# Designing a minibinder against KdsC

The target is the bacterial 3-deoxy-D-manno-octulosonate 8-phosphate phosphatase KdsC.

Target sequence: MKKKFNFKQAAQLVQLVIFDVDGTLTDGQIILTDKQDELKAFYVQDGLGIQFLQEAGIPVAVITAKQSDLVTRRMESLGIQHVYQGQRDKRAAYEALLETLHLTDQQVAYVGDDVLDLPFIRRAGLGIAVANAVPFVKKHANFITRQAGGHGAAREVCDLILQAKGLYASIYSRYL

Starting binder sequence: MNKEAKELFKALIEKSDPESAEFYKWAYENPEDYDITEEQLEKMKEAIGDEDAFYEAFVEVLLS

A model of the two together, with the target as the first chain:
């Protein structure tokens, strides 16, 4: 029998969440200064969602085409150990992650906004496009977030995975 | 997806801005991923006009 996509089952199988950076953890703006500086704006609430996933034993990784010390600093502050930057073709990084962690595609959630992410959105067990993703990528995703990149999309993904695994209530109850 | 749920998502697609409509189209095109009960459908109907409440009701369906 041919299985249809089931969001809850796919999210329950997730053992690794991979985020793109620009347009996914940020809103996709490129902010340059006249002093050859670059700025990136990360969303604070995404950080806590990522930390909750890692506390639950679900590693988080980042694969980005760009190289930026700002990304290094942000990921270090969140305890993210799997950071791949400068990846024009993200395939090598994706496959290295799965090999290192002994995972299959079905155990991966991949979150992105543009065509560089599409091969991995399609092969991951849970392929996710953010609300601001290009239309072609949205067509091929298993799920489209309500929130945009840099405005809570990553937090939304973290919370849905924790809810599917039955971990959300126990984590959040510590703050009641 | 039952008939009433299909009519609900169809109406939301027609009344929503393009980005919200894309979300509801996704839900509409994946009908066998949802086994929406009458109680869940009524909760979603009551939440029409409140996007946060509607999303919360939909997430309960998505994860049920």
């Amino acid at each position: 029998m041919k299985k249809k996509f089931n969001f809850k089952q796919a999210a329950q199988l997730v053992q690794l969440v991979i985020f793109d950076v620009d347009g996914t953890l940020t809103d996709g703006q490129i902010i340059l200064t006249d002093k050859q500086d670059e700025l990136k704006a990360f969303y604070v609430q995404d950080g806590l969602g990522i930390q909750f996933l890692q506390e639950a034993g679900i590693p988080v990784a980042v694969i980005t085409a760009k190289q930026s010390d700002l990304v290094t600093r942000r990921m270090e502050s969140l305890g993210i150990q799997h950071v791949y930057q400068g990846q024009r073709d993200k395939r090598a990084a994706y496959e290295a992650l799965l090999e290192t962690l002994h995972l299959t595609d079905q155990q991966v959630a991949y979150v992105g906004d543009d065509v560089l992410d599409l091969p991995f959105i399609r092969r991951a067990g849970l392929g996710i496009a953010v609300a601001n993703a290009v239309p072609f990528v949205k067509k091929h995703a298993n799920f489209i977030t309500r929130q945009a990149g840099g405005h809570g999309a990553a937090r939304e993904v973290c919370d849905l995975i924790l809810q599917a695994k039955g971990l959300y209530a126990s984590i959040y109850s510590r703050y009641l | 997806m039952n008939k009433e749920a299909k009519e609900l998502f169809k109406a939301l697609i027609e009344k929503s801005d393009p980005e919200s409509a894309e979300f509801y189209k996704w839900a509409y095109e994946n009908p066998e991923d949802y086994d929406i009960t009458e109680e869940q459908l009524e909760k979603m109907k009551e939440a029409i006009g409140d996007e946060d409440a509607f999303y919360e009701a939909f997430v309960e369906v998505l994860l049920s």

Every structure and outcome described here comes from computational prediction, not from measurement.

## The binder's second and fourth helices

What does E51→D do in the binder's fourth helix? Predicted affinity is essentially unchanged. The substitution shortens an acidic side chain while keeping its charge, and the binder cannot be placed reliably on the target with either residue. The starting design remains the parent sequence, the best so far and the basis for the next trial.

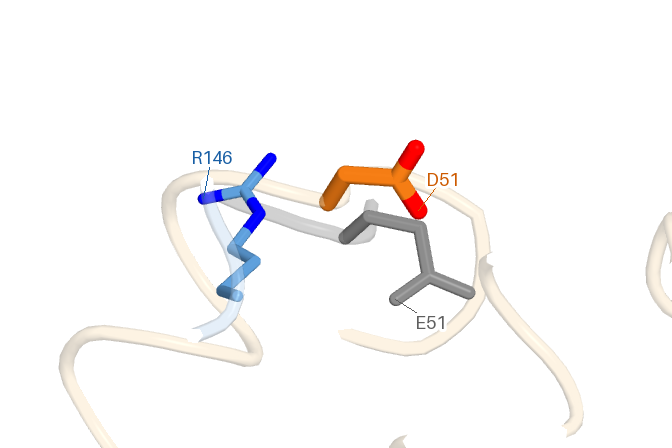
E51→D near target R146, with the old side chain in gray, the new one in orange and target residues in blue. In every panel, a dashed line is a polar contact in that particular model; the description keeps to bonds found in a majority of the models.

How does the binder respond to E19→I/P31→V in its second helix? The pair is predicted to stabilize the complex, and both substitutions enter the parent sequence. The binder now has a credible placement, with I19 grazing target A131 and R146 and V31 making no lasting target contact. Replacing proline restores a backbone NH and may help the helix, but the two effects cannot be separated.

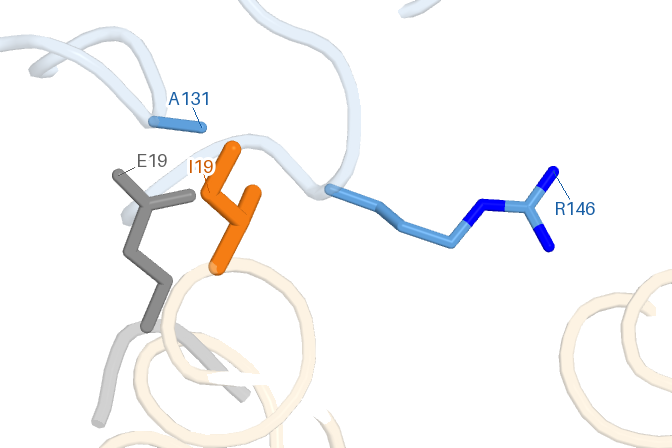
E19→I with target A131 and R146.

## The binder's loop and C-terminal end

What happens with E32→G/L63→K, in the loop after the second helix and near the binder's C-terminus? Predicted affinity is much lower, and the pair is discarded. In the parent sequence, E32 only brushes target K4, whereas L63 nestles against target F7, K8, Q163 and A164 and hydrogen-bonds to K8 through its backbone. The variant has no reliable placement. A charge may suit that partly nonpolar site poorly, though glycine could also loosen the loop.

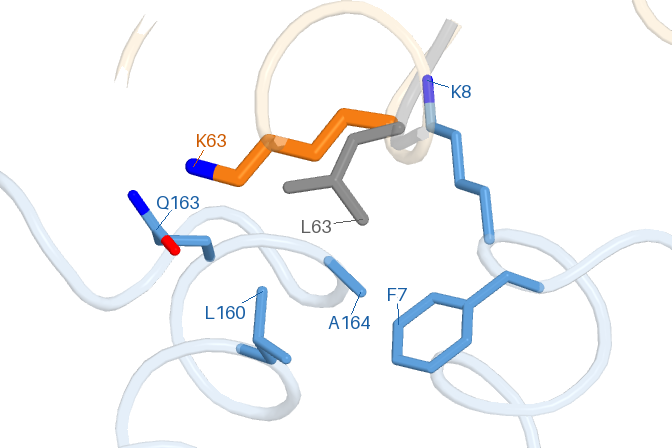
L63→K with target F7, K8, L160, Q163 and A164, the variant overlaid on the earlier design's pose.

Does D52→W, in the fourth helix, make a difference? Predicted affinity stays about level, and the parent sequence is kept. Binder D52 forms a salt bridge with target R146, while tryptophan finds no lasting partner. Neighbouring binder E51 trades its backbone hydrogen bond to R146 for a salt bridge, which suggests that one acid can cover for the other.

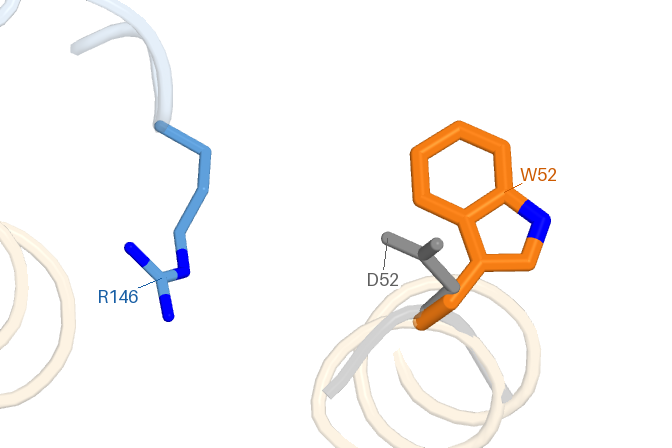
D52→W beside target R146.

What about V59→A/L63→V, toward the end of that helix? This trial is predicted to destabilize the complex severely and is not carried forward. Binder V59 normally rests on target L160, near the site that holds L63. With both side chains shortened, the binder's position becomes uncertain, plausibly because too little nonpolar surface reaches the target.

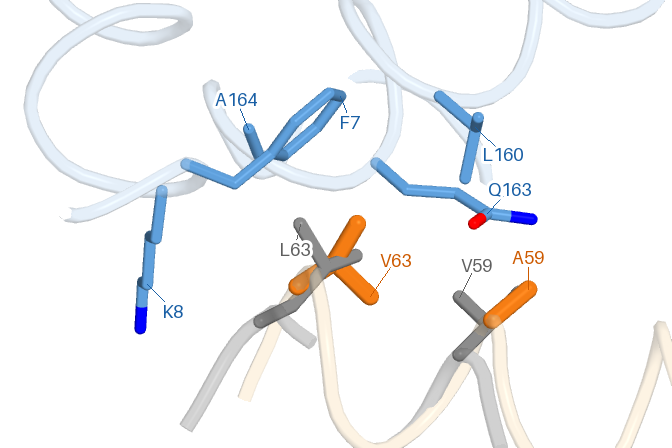
V59→A/L63→V with target F7, K8, L160, Q163 and A164.

How does E32→M fare in the loop? Predicted affinity is much higher, and M32 joins the parent sequence. Methionine gives up the glutamate's light touch on target K4 and makes no persistent contact itself. Elsewhere, binder W26 gains hydrogen bonds to the backbone of target I144 and T145 and settles against T145. Binder Y55 lets go of target E156, and binder E51 loses its backbone bond to target R146. The benefit appears indirect, and the contacts do not show how methionine causes it.

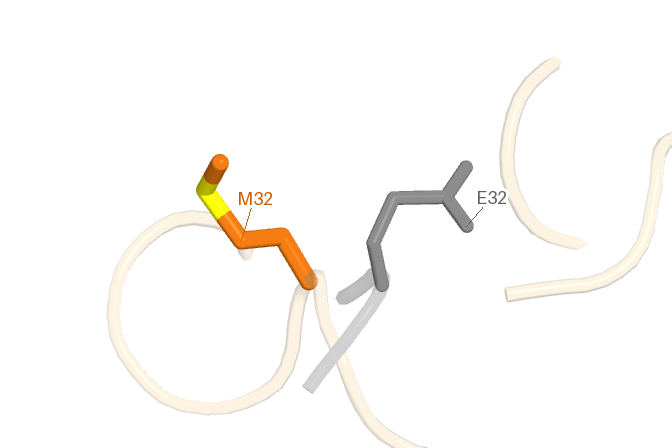
E32→M, with the old binder overlaid on the new pose and no target residue close enough to draw.

What follows from D33→S/V59→I, in the loop and fourth helix? Together they are predicted to destabilize the complex, so neither is kept. Binder D33 hydrogen-bonds through its backbone to target K4, while S33 pairs with the backbone of target F5. I59 meets target L160 as valine does.

Binder N30, M32 and Y34 pick up contacts with target I144, K4 and F5, respectively. However, Y34 loses its bond to the target's F7 backbone, and binder L62 and L63 slip off target L160 and K8. The new contacts apparently do not make up for the old.

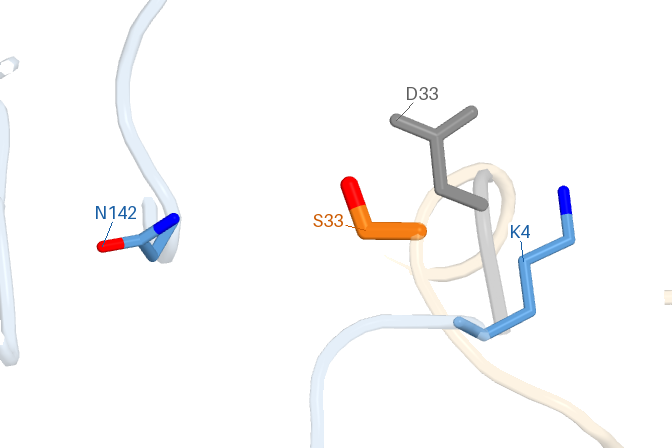
D33→S with target K4 and N142, the old binder overlaid on the new pose.

## Around target F7, F143 and R146

Where does N30→I/L63→N, in the second and fourth helices, leave the binder? Predicted affinity falls sharply, and the parent sequence stands. Binder N30 lies against target F143 and hydrogen-bonds to the I144 backbone, a bond that an isoleucine side chain cannot make. N63 meanwhile offers a polar amide to the leucine's site beside target F7. Either mismatch could explain why no dependable pose emerges.

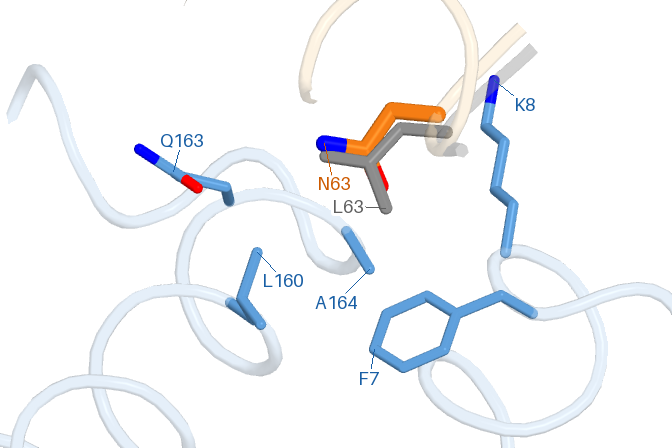
L63→N with target F7, K8, L160, Q163 and A164.

What is the effect of F58→Y/L63→F in the fourth helix? The pair is predicted to destabilize the complex greatly and is dropped. Binder F58 leans on target F143, and L63 fits between target F7, K8, Q163 and A164. Adding a hydroxyl to one and a ring in place of the other leaves the binder without a convincing placement. Crowding at either position is a possible cause.

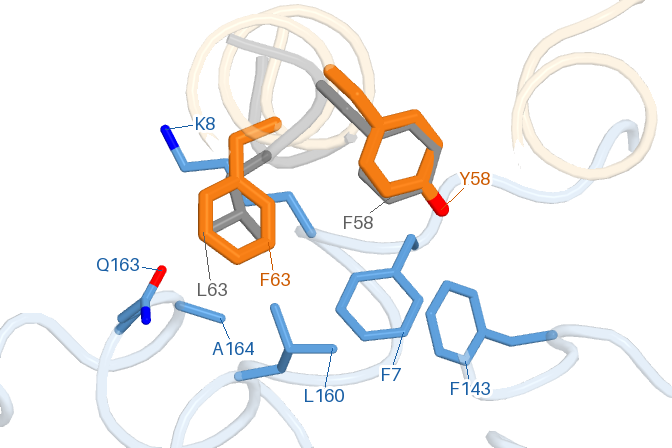
F58→Y/L63→F with target F7, K8, F143, L160, Q163 and A164.

And Y55→Q/L63→I, in the same helix? Predicted affinity is far lower, so the parent sequence stays. Binder Y55 rests against target R146, and glutamine replaces that contact with a hydrogen bond. I63 keeps target F7, Q163 and A164 but misses K8. A small amide may be a poor substitute for a broad ring, and isoleucine's branching near the backbone may fit less well than leucine's shape.

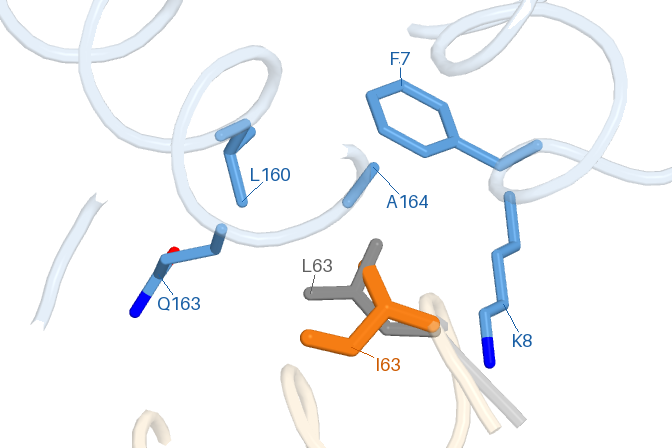
L63→I with target F7, K8, L160, Q163 and A164.

What comes of Y34→L/D52→I, in the loop and fourth helix? A large destabilization is predicted, and both are left behind. Binder Y34 hydrogen-bonds to the target's F7 backbone, while leucine only skims target F5. Position 52 has no lasting target contact before or after, and binder D35 gains a salt bridge with target K4. Since position 52 tolerates tryptophan in an earlier trial, losing the tyrosine is the likelier cause, though it is not tested alone.

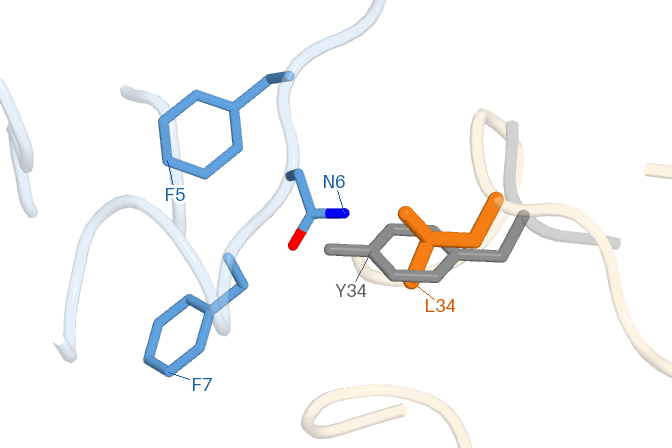
Y34→L with target F5, N6 and F7.

How about N30→D/F58→L, in the second and fourth helices? Predicted affinity is about the same, and the parent sequence is retained. Binder D30 preserves the asparagine's contact with target F143 and its bond to the I144 backbone, and also rests against I144. L58 gives up the phenylalanine's contact with F143. Binder D35 bridges to target K4 and binder Y55 regains target E156, while binder L62 leaves target L160. These gains and losses may roughly cancel.

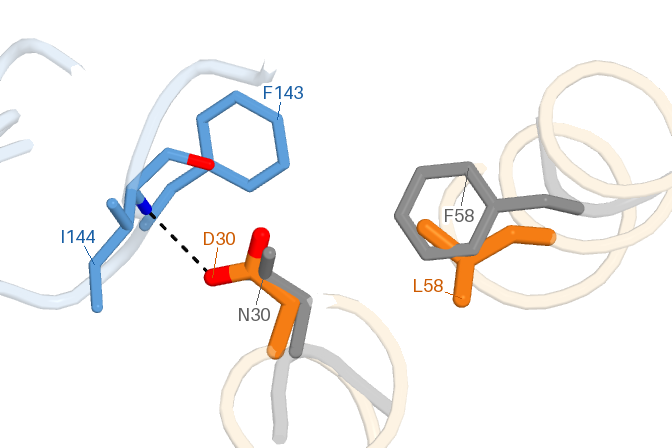
N30→D/F58→L with target F143 and I144.

What does N30→L/Y55→Q do in those same helices? It is predicted to destabilize the complex markedly and is set aside. Binder L30 leaves target F143 and I144 for F5, while Q55 stays against target R146 and bonds to the I144 backbone. Binder W26 loses its bonds to target I144 and T145, and binder F23 loses target R146. New contacts, binder V59 with target F143 and binder S64 with target K8, seem poor compensation for dislodging the second helix.

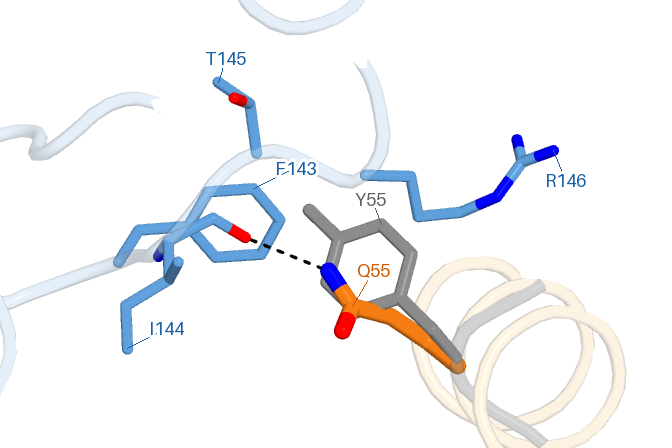
Y55→Q with target F143, I144, T145 and R146, the old binder overlaid on the new pose.

What happens when both tyrosines change in Y34→T/Y55→D? Predicted affinity drops steeply, and the parent sequence is unchanged. The variant cannot be positioned with any certainty. Threonine is probably too short to reach the target's F7 backbone as binder Y34 does. Aspartate could in principle pair with target R146, but it lacks the ring of Y55 and brings negative charge near target E156.

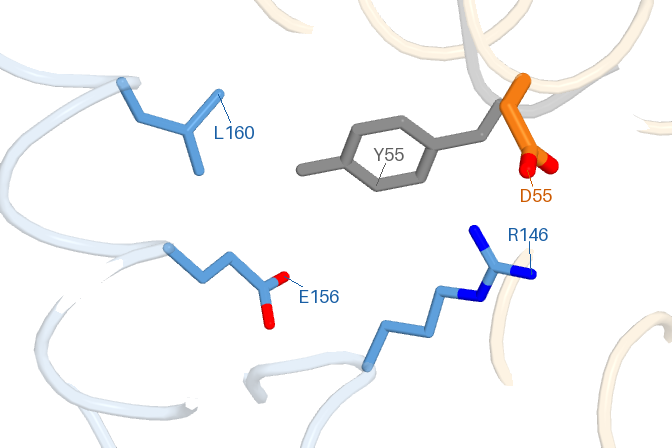
Y55→D with target R146, E156 and L160, the variant overlaid on the earlier design's pose.

How does F23→Y/L63→V play out in the second and fourth helices? The complex is predicted to be much less stable, and neither substitution is adopted. Binder position 23 lies against target R146 with either ring. V63 holds target F7, Q163 and A164 but, like isoleucine, misses K8, and binder F58 loses target F143. This again points toward leucine at 63, although the added hydroxyl at 23 could contribute.

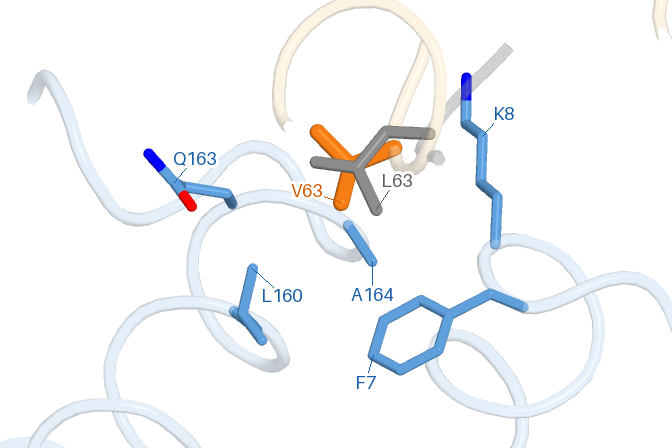
L63→V with target F7, K8, L160, Q163 and A164.

What results from W26→F/Y34→V, in the second helix and loop? Predicted affinity is far lower, and the pair is rejected. Binder W26 covers target F143, T145 and R146 and hydrogen-bonds to the I144 and T145 backbone. Phenylalanine touches F143 and I144 but has no ring NH to donate. V34 loses the tyrosine's bond to target F7, and binder D33 releases target K4. Both substitutions remove side chains that bond to the target's backbone, which may explain the large decline.

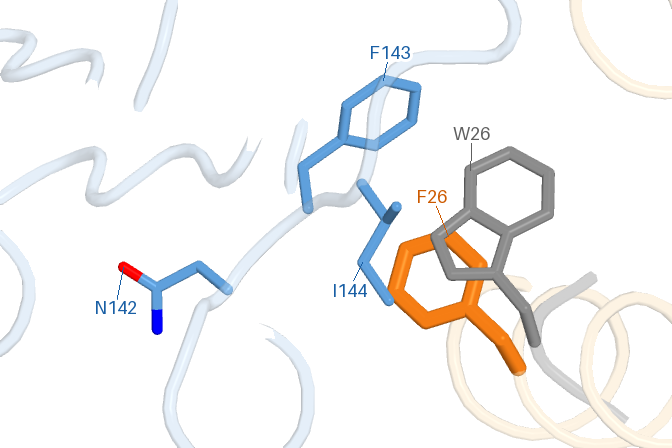
W26→F with target N142, F143 and I144, the old binder overlaid on the new pose.

What does I19→E/F58→M bring to the second and fourth helices? The pair is predicted to stabilize the complex and becomes the parent sequence. Position 19 returns to its starting glutamate, with no lasting target contact before or after, and M58 gives up the phenylalanine's contact with target F143. Binder Y55 now rests against target E156 and hydrogen-bonds to it. Binder L62 leaves target L160 and gains a backbone-to-backbone bond with target K8, while binder D33 loses its bond to target K4. The fourth helix may be seated better, but neither substitution can be credited alone.

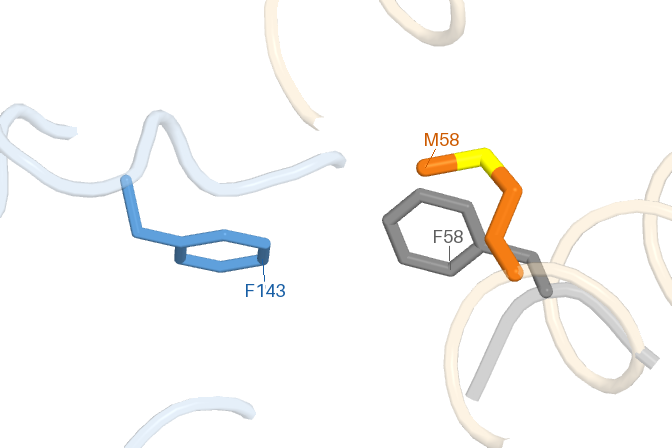
F58→M beside target F143.

## The whole interface

The best design overall carries P31→V/E32→M/F58→M. Its predicted affinity is much higher than the starting design's, and its interface is modelled with confidence.

Final binder sequence: MNKEAKELFKALIEKSDPESAEFYKWAYENVMDYDITEEQLEKMKEAIGDEDAFYEAMVEVLLS

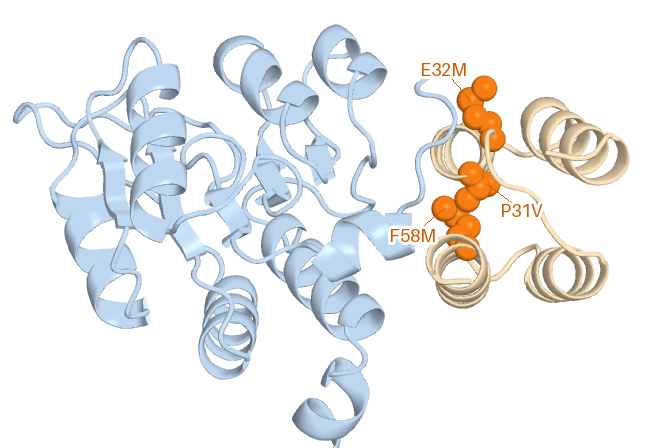
The final complex, with the target in pale blue, the binder in pale orange and side chains that differ from the start as orange spheres.

None of the retained substitutions makes a lasting target contact, so they probably act through the binder's shape or seating. Most other substitutions come in pairs, which makes the preferences at single positions inferences.

Along the target's F143–R146 loop, the predictions favor tryptophan at binder position 26 and a short polar side chain, asparagine or aspartate, at 30, both bonding to the target's backbone. Target R146 is met by the binder's aromatic F23 and Y55 and acidic E51 and D52, although D52 appears replaceable. Y55 also reaches target E156.

On the target's helices, the predictions favor tyrosine at binder position 34 for the F7 backbone and nonpolar side chains alongside it: V59 against target L160, L62 against target F7 and F143, and L63 among target F7, K8, Q163 and A164. They argue against shrinking the aromatic residues at binder positions 26, 34 and 55, making 30 nonpolar, or replacing L63, since every variant that does so has much lower predicted affinity.